# A nanobody against an actinomycete inorganic pyrophosphatase

The target, an inorganic pyrophosphatase from Actinomycetes: MTGTSDRYFAALDELVGTSRVVIDRPAGTAHPRVPQAIYPLDYGYLDGTTGGDGDGIDVFVGVEEGLGVVGVLLTADVAKRDVEVKVLLDCSALEIVAARAFVSEVLEIGGVLVRRSPEREQAG

The starting nanobody: QVQLVESGGALVQPGGSLRLSCAASGFTLSFLASRWYRQAPGKEREWVAGMNELVGATSYEDSVKGRFTISRDDARNTVYLQMNSLKPEDTAVYYCNVRNGGDYWGQGTQVTVSS

Computed backbone of the complex, before any changes:
Amino acid sequence: MTGTSDRYFAALDELVGTSRVVIDRPAGTAHPRVPQAIYPLDYGYLDGTTGGDGDGIDVFVGVEEGLGVVGVLLTADVAKRDVEVKVLLDCSALEIVAARAFVSEVLEIGGVLVRRSPEREQAG
Amino acid sequence: QVQLVESGGALVQPGGSLRLSCAASGFTLSFLASRWYRQAPGKEREWVAGMNELVGATSYEDSVKGRFTISRDDARNTVYLQMNSLKPEDTAVYYCNVRNGGDYWGQGTQVTVSS
């Protein structure tokens, strides 16, 4: 019934549920260091959390409120010399594709999408 | 300054239709994600619909799917919520929400569905 990633995503659910989501790069705004790169959906961080570089955990926020955490993008940025996790919150399928394409194709950062498996329907 | 003004709320009979408008001033809605929320008396504000036109994404809360449609008119700088097949449980104050450097809300417009 439960896959090995269930604890990981359950912990992310709790971090999201107990943190303020702050959007500092709304959809349609330019990336601060790559001005031609336009964020395809709302982007920000979980206030009060610590990401890989000491700043808050990054999050993309879609428009399908209630979906919750649907996956993560695992990024490795050689230029910044860091690896990060970017949470995909309330993202529809189109928004997941756009977030991945933004990181991989527009920003040209190494990124791996890990989608959350829907919880299998349990008997009774 | 940045303002959102909702309008179009009214008293309608069950099965009726309404179109709500959310007109923006002080900024342009193009490329921004737009959302509609509602709050019934004694209840918490709940999400109704969302739109991200950059991506071509629209989404709806389950109870309004197939009845409500979110859209935008760039020439009028306005987001709409078309509400068809209205039910008494749709009675609420409806709010639009946009994020553009901050989190912006309108004052709300009252929709009442009653015979």

Residues are numbered sequentially along each chain, not by an antibody scheme. The site is mostly loop: the target's D24–T29, Y39–D42 and G62–E65 stretches, bordered by strand residues I23 and V61 and a helix carrying L94, E95 and A98.

The nanobody's CDR2 reaches target P40, V63 and the helix, while its framework residues Y37 and W47 lie along the acidic E64–E65 loop. R35 in CDR1 pairs with target D42, and R99 in CDR3 rests on target I23.

All structures and binding changes here are computational predictions, not measurements. Each candidate edits the nanobody and is compared with the baseline, the best design up to that point.

## CDR2 against the loops and helix

The first candidate is N52→A, at an asparagine that hydrogen-bonds to the backbone of target P40. The edit is predicted to destabilize the complex severely, leaving no reliable pose. Alanine cannot make that bond, which probably helps fix CDR2 in place.

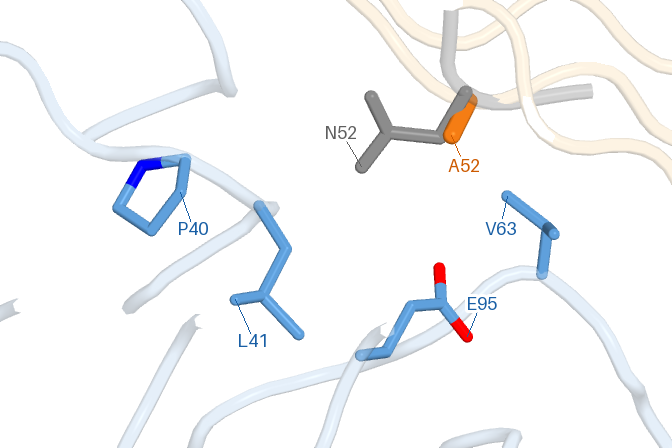
N52→A overlaid on the baseline pose near target P40, L41, V63 and E95, with the old side chain gray, the new one orange and target residues blue. Here and below, any dashes link polar atoms that lie close in one sampled model; the discussion ignores those that don't recur across predictions.

A57→V enlarges a side chain that lies against target E95. Predicted binding is improved, and valine enters the baseline. It keeps E95 and also reaches L94, so the gain plausibly comes from covering more nonpolar surface on the helix.

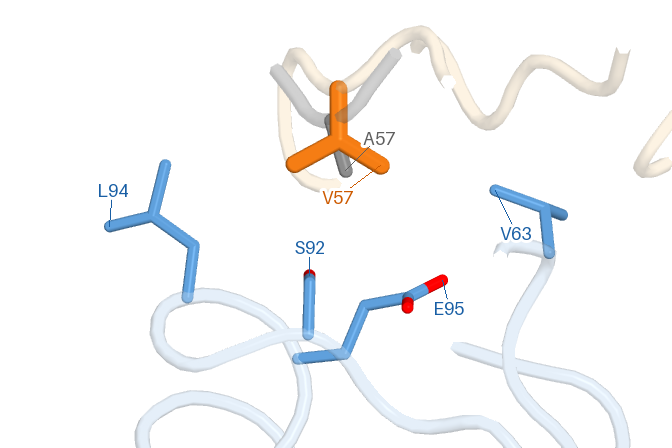
A57→V beside target V63, S92, L94 and E95.

S59→E replaces a serine that hydrogen-bonds to the target's V63 backbone and touches E64. This is computed to be strongly unfavorable, and the nanobody finds no convincing placement. A carboxylate beside target E64 and E65 would likely be repelled.

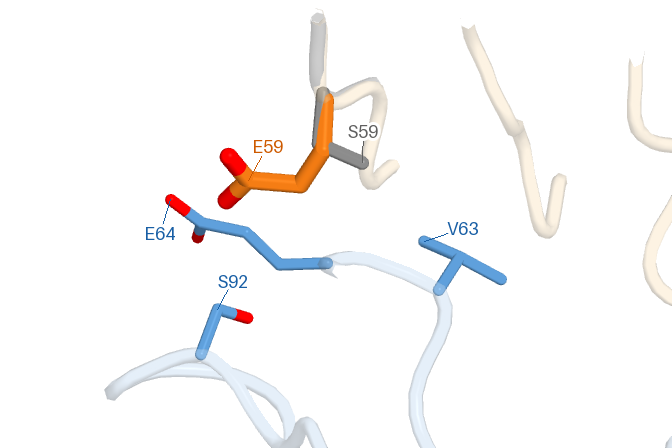
S59→E overlaid on the baseline pose near target V63, E64 and S92.

## The arginines and the central loops

R35→E + R99→Q changes two arginines. R35 forms a salt bridge with target D42 and a hydrogen bond to the G62 backbone, while R99 contacts target I23. Predicted binding is sharply reduced, with no dependable pose. Losing two positive charges and adding a negative one should suit this acidic surface poorly, though the pair does not separate the edits' effects.

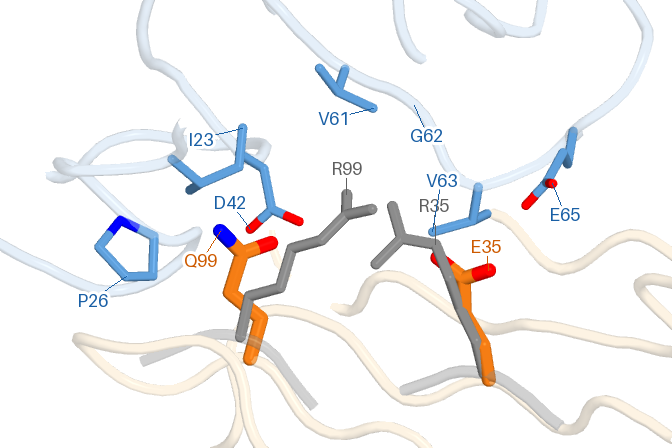
R35→E + R99→Q overlaid on the baseline pose among target I23, P26, D42, V61, G62, V63 and E65.

G50→A adds a methyl group where the nanobody only grazes target V63. The edit is computed to be unfavorable. Alanine does pack against V63, and nanobody R99 picks up target P26, but nanobody W47 loses E64 and L54 loses A27. Even a methyl seems enough to shift the fit here.

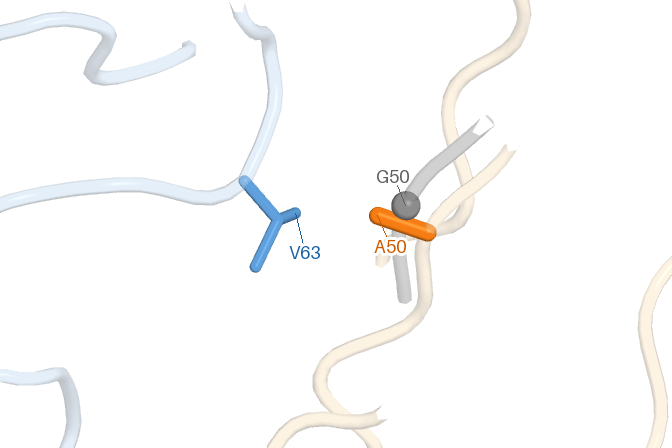
G50→A next to target V63.

V55→N alters a valine nestled among target P40, L94, E95 and A98. It is predicted to destabilize the complex greatly, and no trustworthy pose emerges. An amide in this largely nonpolar recess would probably shed water without finding replacement hydrogen bonds.

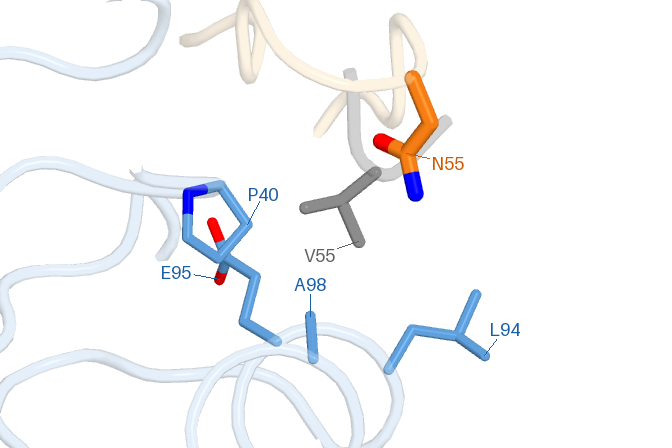
V55→N overlaid on the baseline pose among target P40, L94, E95 and A98.

S59→P returns to the serine on the target's V63 backbone and E64. It is predicted to stabilize the complex and is carried forward alongside V57. Proline packs against both V63 and E64, although nanobody V55 slips off target A98. The serine's hydrogen bond is thus dispensable: a compact, uncharged ring appears to serve better, and may also stiffen the backbone.

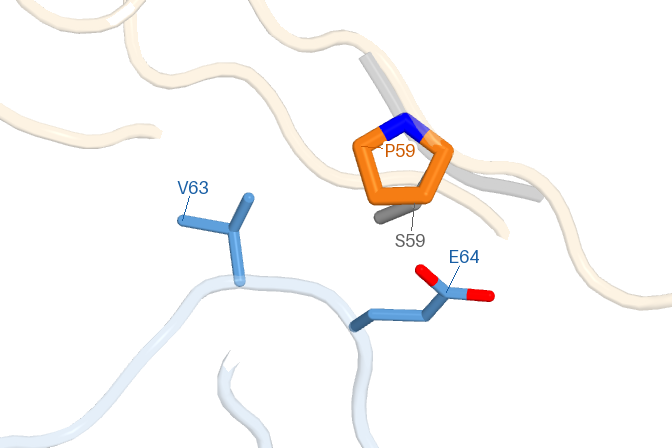
S59→P against target V63 and E64.

## CDR1 and CDR3 around target D42

R35→G removes the side chain that engages target D42 and G62 and, in this baseline, also leans on V63. Predicted binding is drastically reduced, and the pose becomes uncertain. With R99 left intact this time, the result points to R35 as an anchor in its own right.

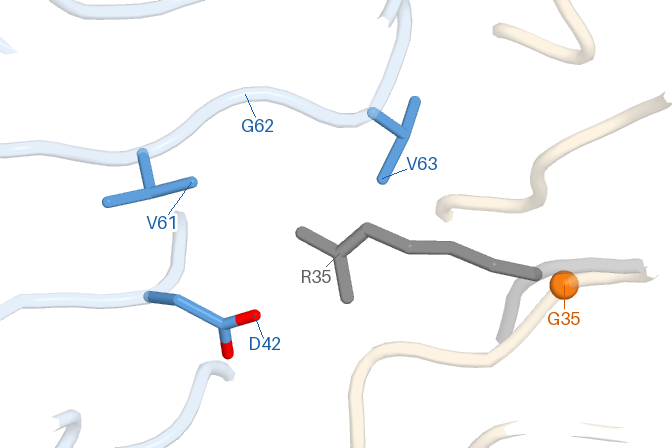
R35→G overlaid on the baseline pose near target D42, V61, G62 and V63.

L32→R + A33→L edits two lightly engaged residues: L32 brushes target P26 and A27, and A33 brushes A27, D42 and V63. Predicted binding is essentially unchanged, so neither is kept. R32 hydrogen-bonds to the target's A27 backbone, L33 packs against A27, L41, D42 and V63, and nanobody N52 gains a bond to target E95. The contacts do not explain why these additions bring no benefit.

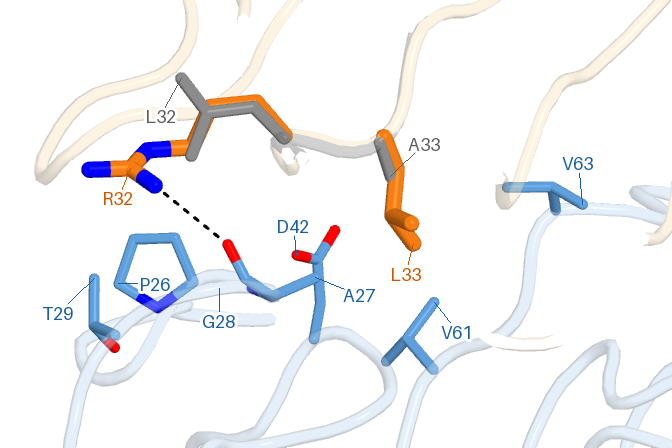
L32→R + A33→L among target P26, A27, G28, T29, D42, V61 and V63.

R35→Y puts an aromatic ring in place of the arginine that meets target D42, G62 and V63. The change is computed to be highly unfavorable, with no credible pose. Tyrosine offers bulk and a hydroxyl but no positive charge, suggesting that filling the space is not enough.

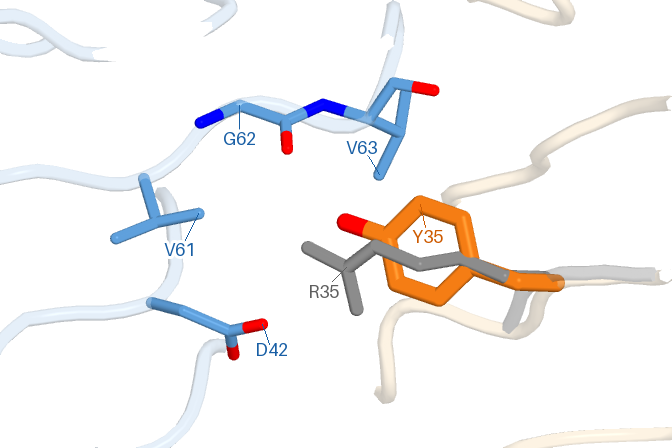
R35→Y overlaid on the baseline pose near target D42, V61, G62 and V63.

R99→L swaps the arginine resting on target I23 for a purely nonpolar residue. Predicted binding is greatly reduced. Yet leucine keeps I23 and adds V61, while nanobody N52 bonds to target E95 and V55 regains A98. The notable loss is at nanobody R35, whose salt bridge moves from target D42 to D90. R99 may help preserve the D42 pairing, or its charge may simply suit the acidic surroundings.

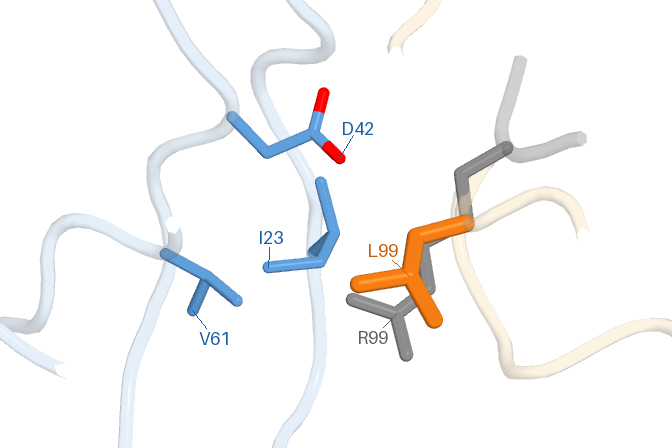
R99→L near target I23, D42 and V61.

F31→M changes a ring that skims target A27 and G28. The candidate is computed to be about neutral, and F31 stays. Methionine settles against G28 and nanobody V55 again touches target A98, but such peripheral contacts seem to count for little.

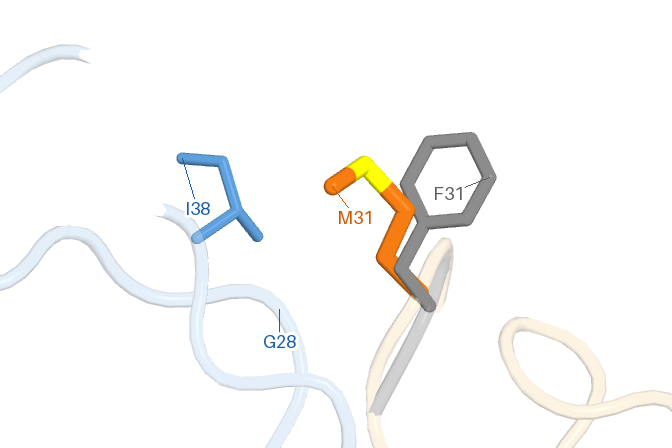
F31→M beside target G28 and I38.

## CDR2 and R35 around target V63

G50→R + N52→A edits the glycine just touching target V63 and the asparagine that bonds to P40's backbone and now packs on V63. Together they are predicted to destabilize the complex heavily, and no firm pose is found. N52→A was damaging alone, so this says little about arginine, though crowding at position 50 would fit the earlier alanine result.

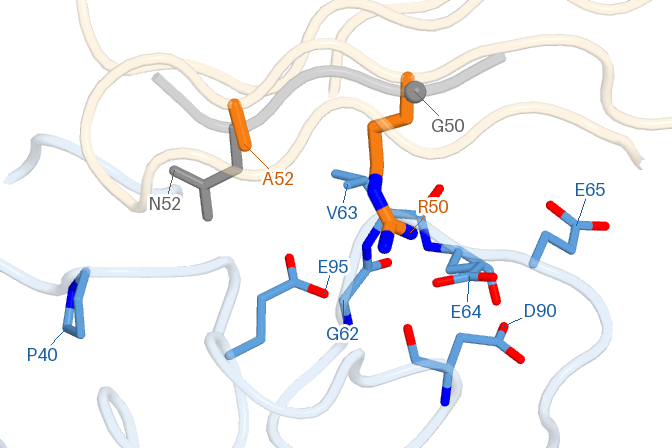
G50→R + N52→A overlaid on the baseline pose among target P40, G62, V63, E64, E65, D90 and E95.

V55→I + V57→P changes both valines on the target's L94 and E95, with V55 also contacting P40. The pair is computed to be very unfavorable and yields no well-defined complex. Isoleucine might overfill the recess, or proline might distort CDR2; either edit could be responsible.

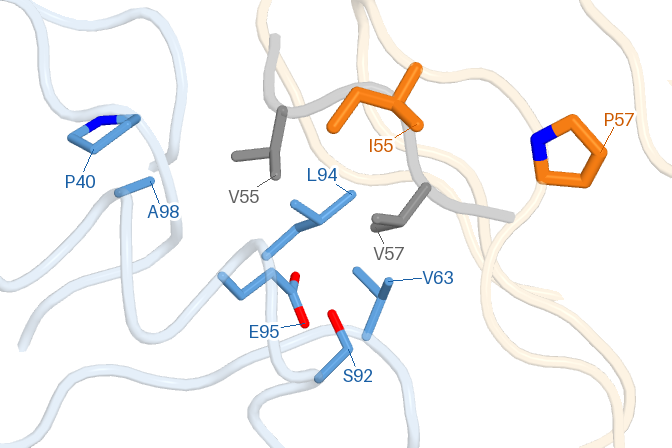
V55→I + V57→P overlaid on the baseline pose among target P40, V63, S92, L94, E95 and A98.

R35→N offers a short, neutral amide in place of arginine's contacts with target D42, G62 and V63. Predicted binding is reduced. The nanobody adopts a different pose, in which N35 only glances off target L94. As with glycine and tyrosine, the original arrangement is lost, suggesting that it needs arginine's reach and charge.

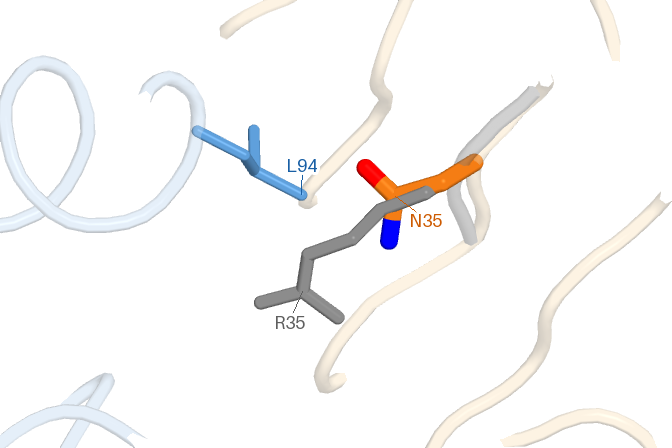
R35→N near target L94, with the earlier nanobody overlaid on the new pose.

## The rim along target I23–T29

L32→R + G102→Q combines an edit at the leucine brushing target P26 and A27 with one at a CDR3 glycine that has no consistent target contact. The pair is predicted to stabilize the complex and becomes the baseline. R32 lightly touches P26, A27 and T29, while Q102 still has no steady partner. The new contacts lie nearby: nanobody N100 packs against target P26, and G101 forms a backbone-to-backbone hydrogen bond with target I23. CDR3 may be settling into a better conformation, but neither edit is tested alone, so the credit belongs to the pair.

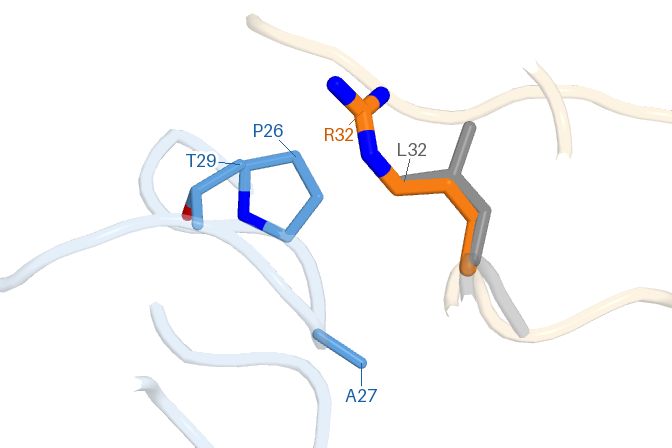
The L32→R edit beside target P26, A27 and T29.

L54→M replaces a leucine lying against target A27 and P40. Predicted binding is about the same, and leucine remains. Methionine keeps P40 and trades A27 for I38, apparently an even exchange of nonpolar contact.

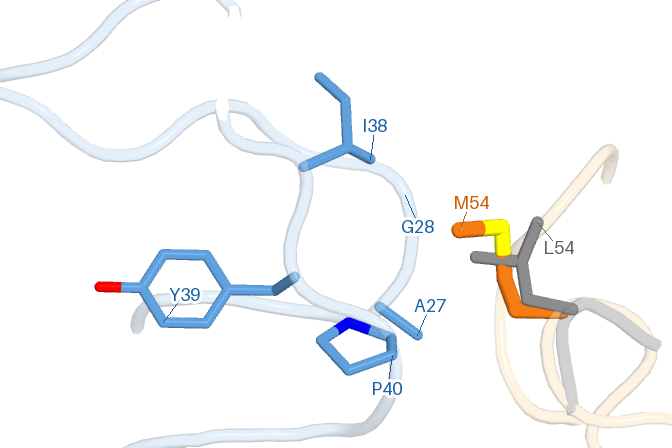
L54→M among target A27, G28, I38, Y39 and P40.

A33→G + N100→D alters the alanine grazing target A27, D42 and V63 and the asparagine on target P26. Predicted binding is much reduced, with no reliable placement. Aspartate adds negative charge near an acidic surface, and glycine could loosen CDR1, but their contributions cannot be separated.

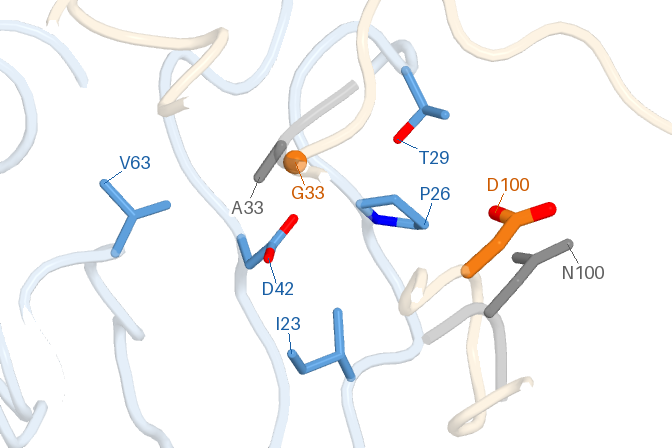
A33→G + N100→D overlaid on the baseline pose near target I23, P26, T29, D42 and V63.

## The resulting interface

The best design carries L32→R + A57→V + S59→P + G102→Q. Its predicted binding is greatly improved over the start, and its interface is modelled with confidence.

Its sequence: QVQLVESGGALVQPGGSLRLSCAASGFTLSFRASRWYRQAPGKEREWVAGMNELVGVTPYEDSVKGRFTISRDDARNTVYLQMNSLKPEDTAVYYCNVRNGQDYWGQGTQVTVSS

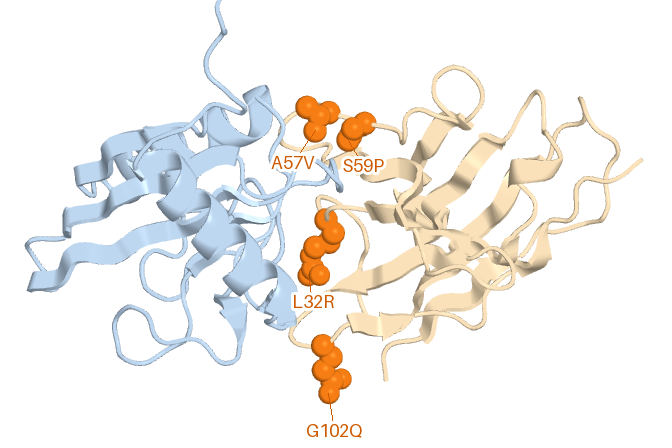
The whole final complex, with the target pale blue, the nanobody pale orange and side chains that differ from the start as orange spheres.

The predictions favor keeping the nanobody's polar anchors: arginine at 35 for target D42 and the G62 backbone, asparagine at 52 for the P40 backbone, and arginine at 99 beside I23. Nanobody Y37 and W47 hold the target's V63–E65 loop, though neither is varied here.

Around these anchors, the predictions favor compact nonpolar residues: valines at 55 and 57 against the target helix, proline at 59 against target V63 and E64, and glycine at 50. R32 with Q102 is favored as a pair, accompanied by closer CDR3 contact with target I23 and P26. Nanobody positions 31 and 54 tolerate methionine without gain.

They argue against replacing either anchoring arginine, removing the amide at 52, making 55 polar or enlarging 50. Every candidate that adds an acidic residue fares much worse, although only S59→E tests that alone. Extra contacts are not enough either, since several candidates gain them with no improvement in predicted binding.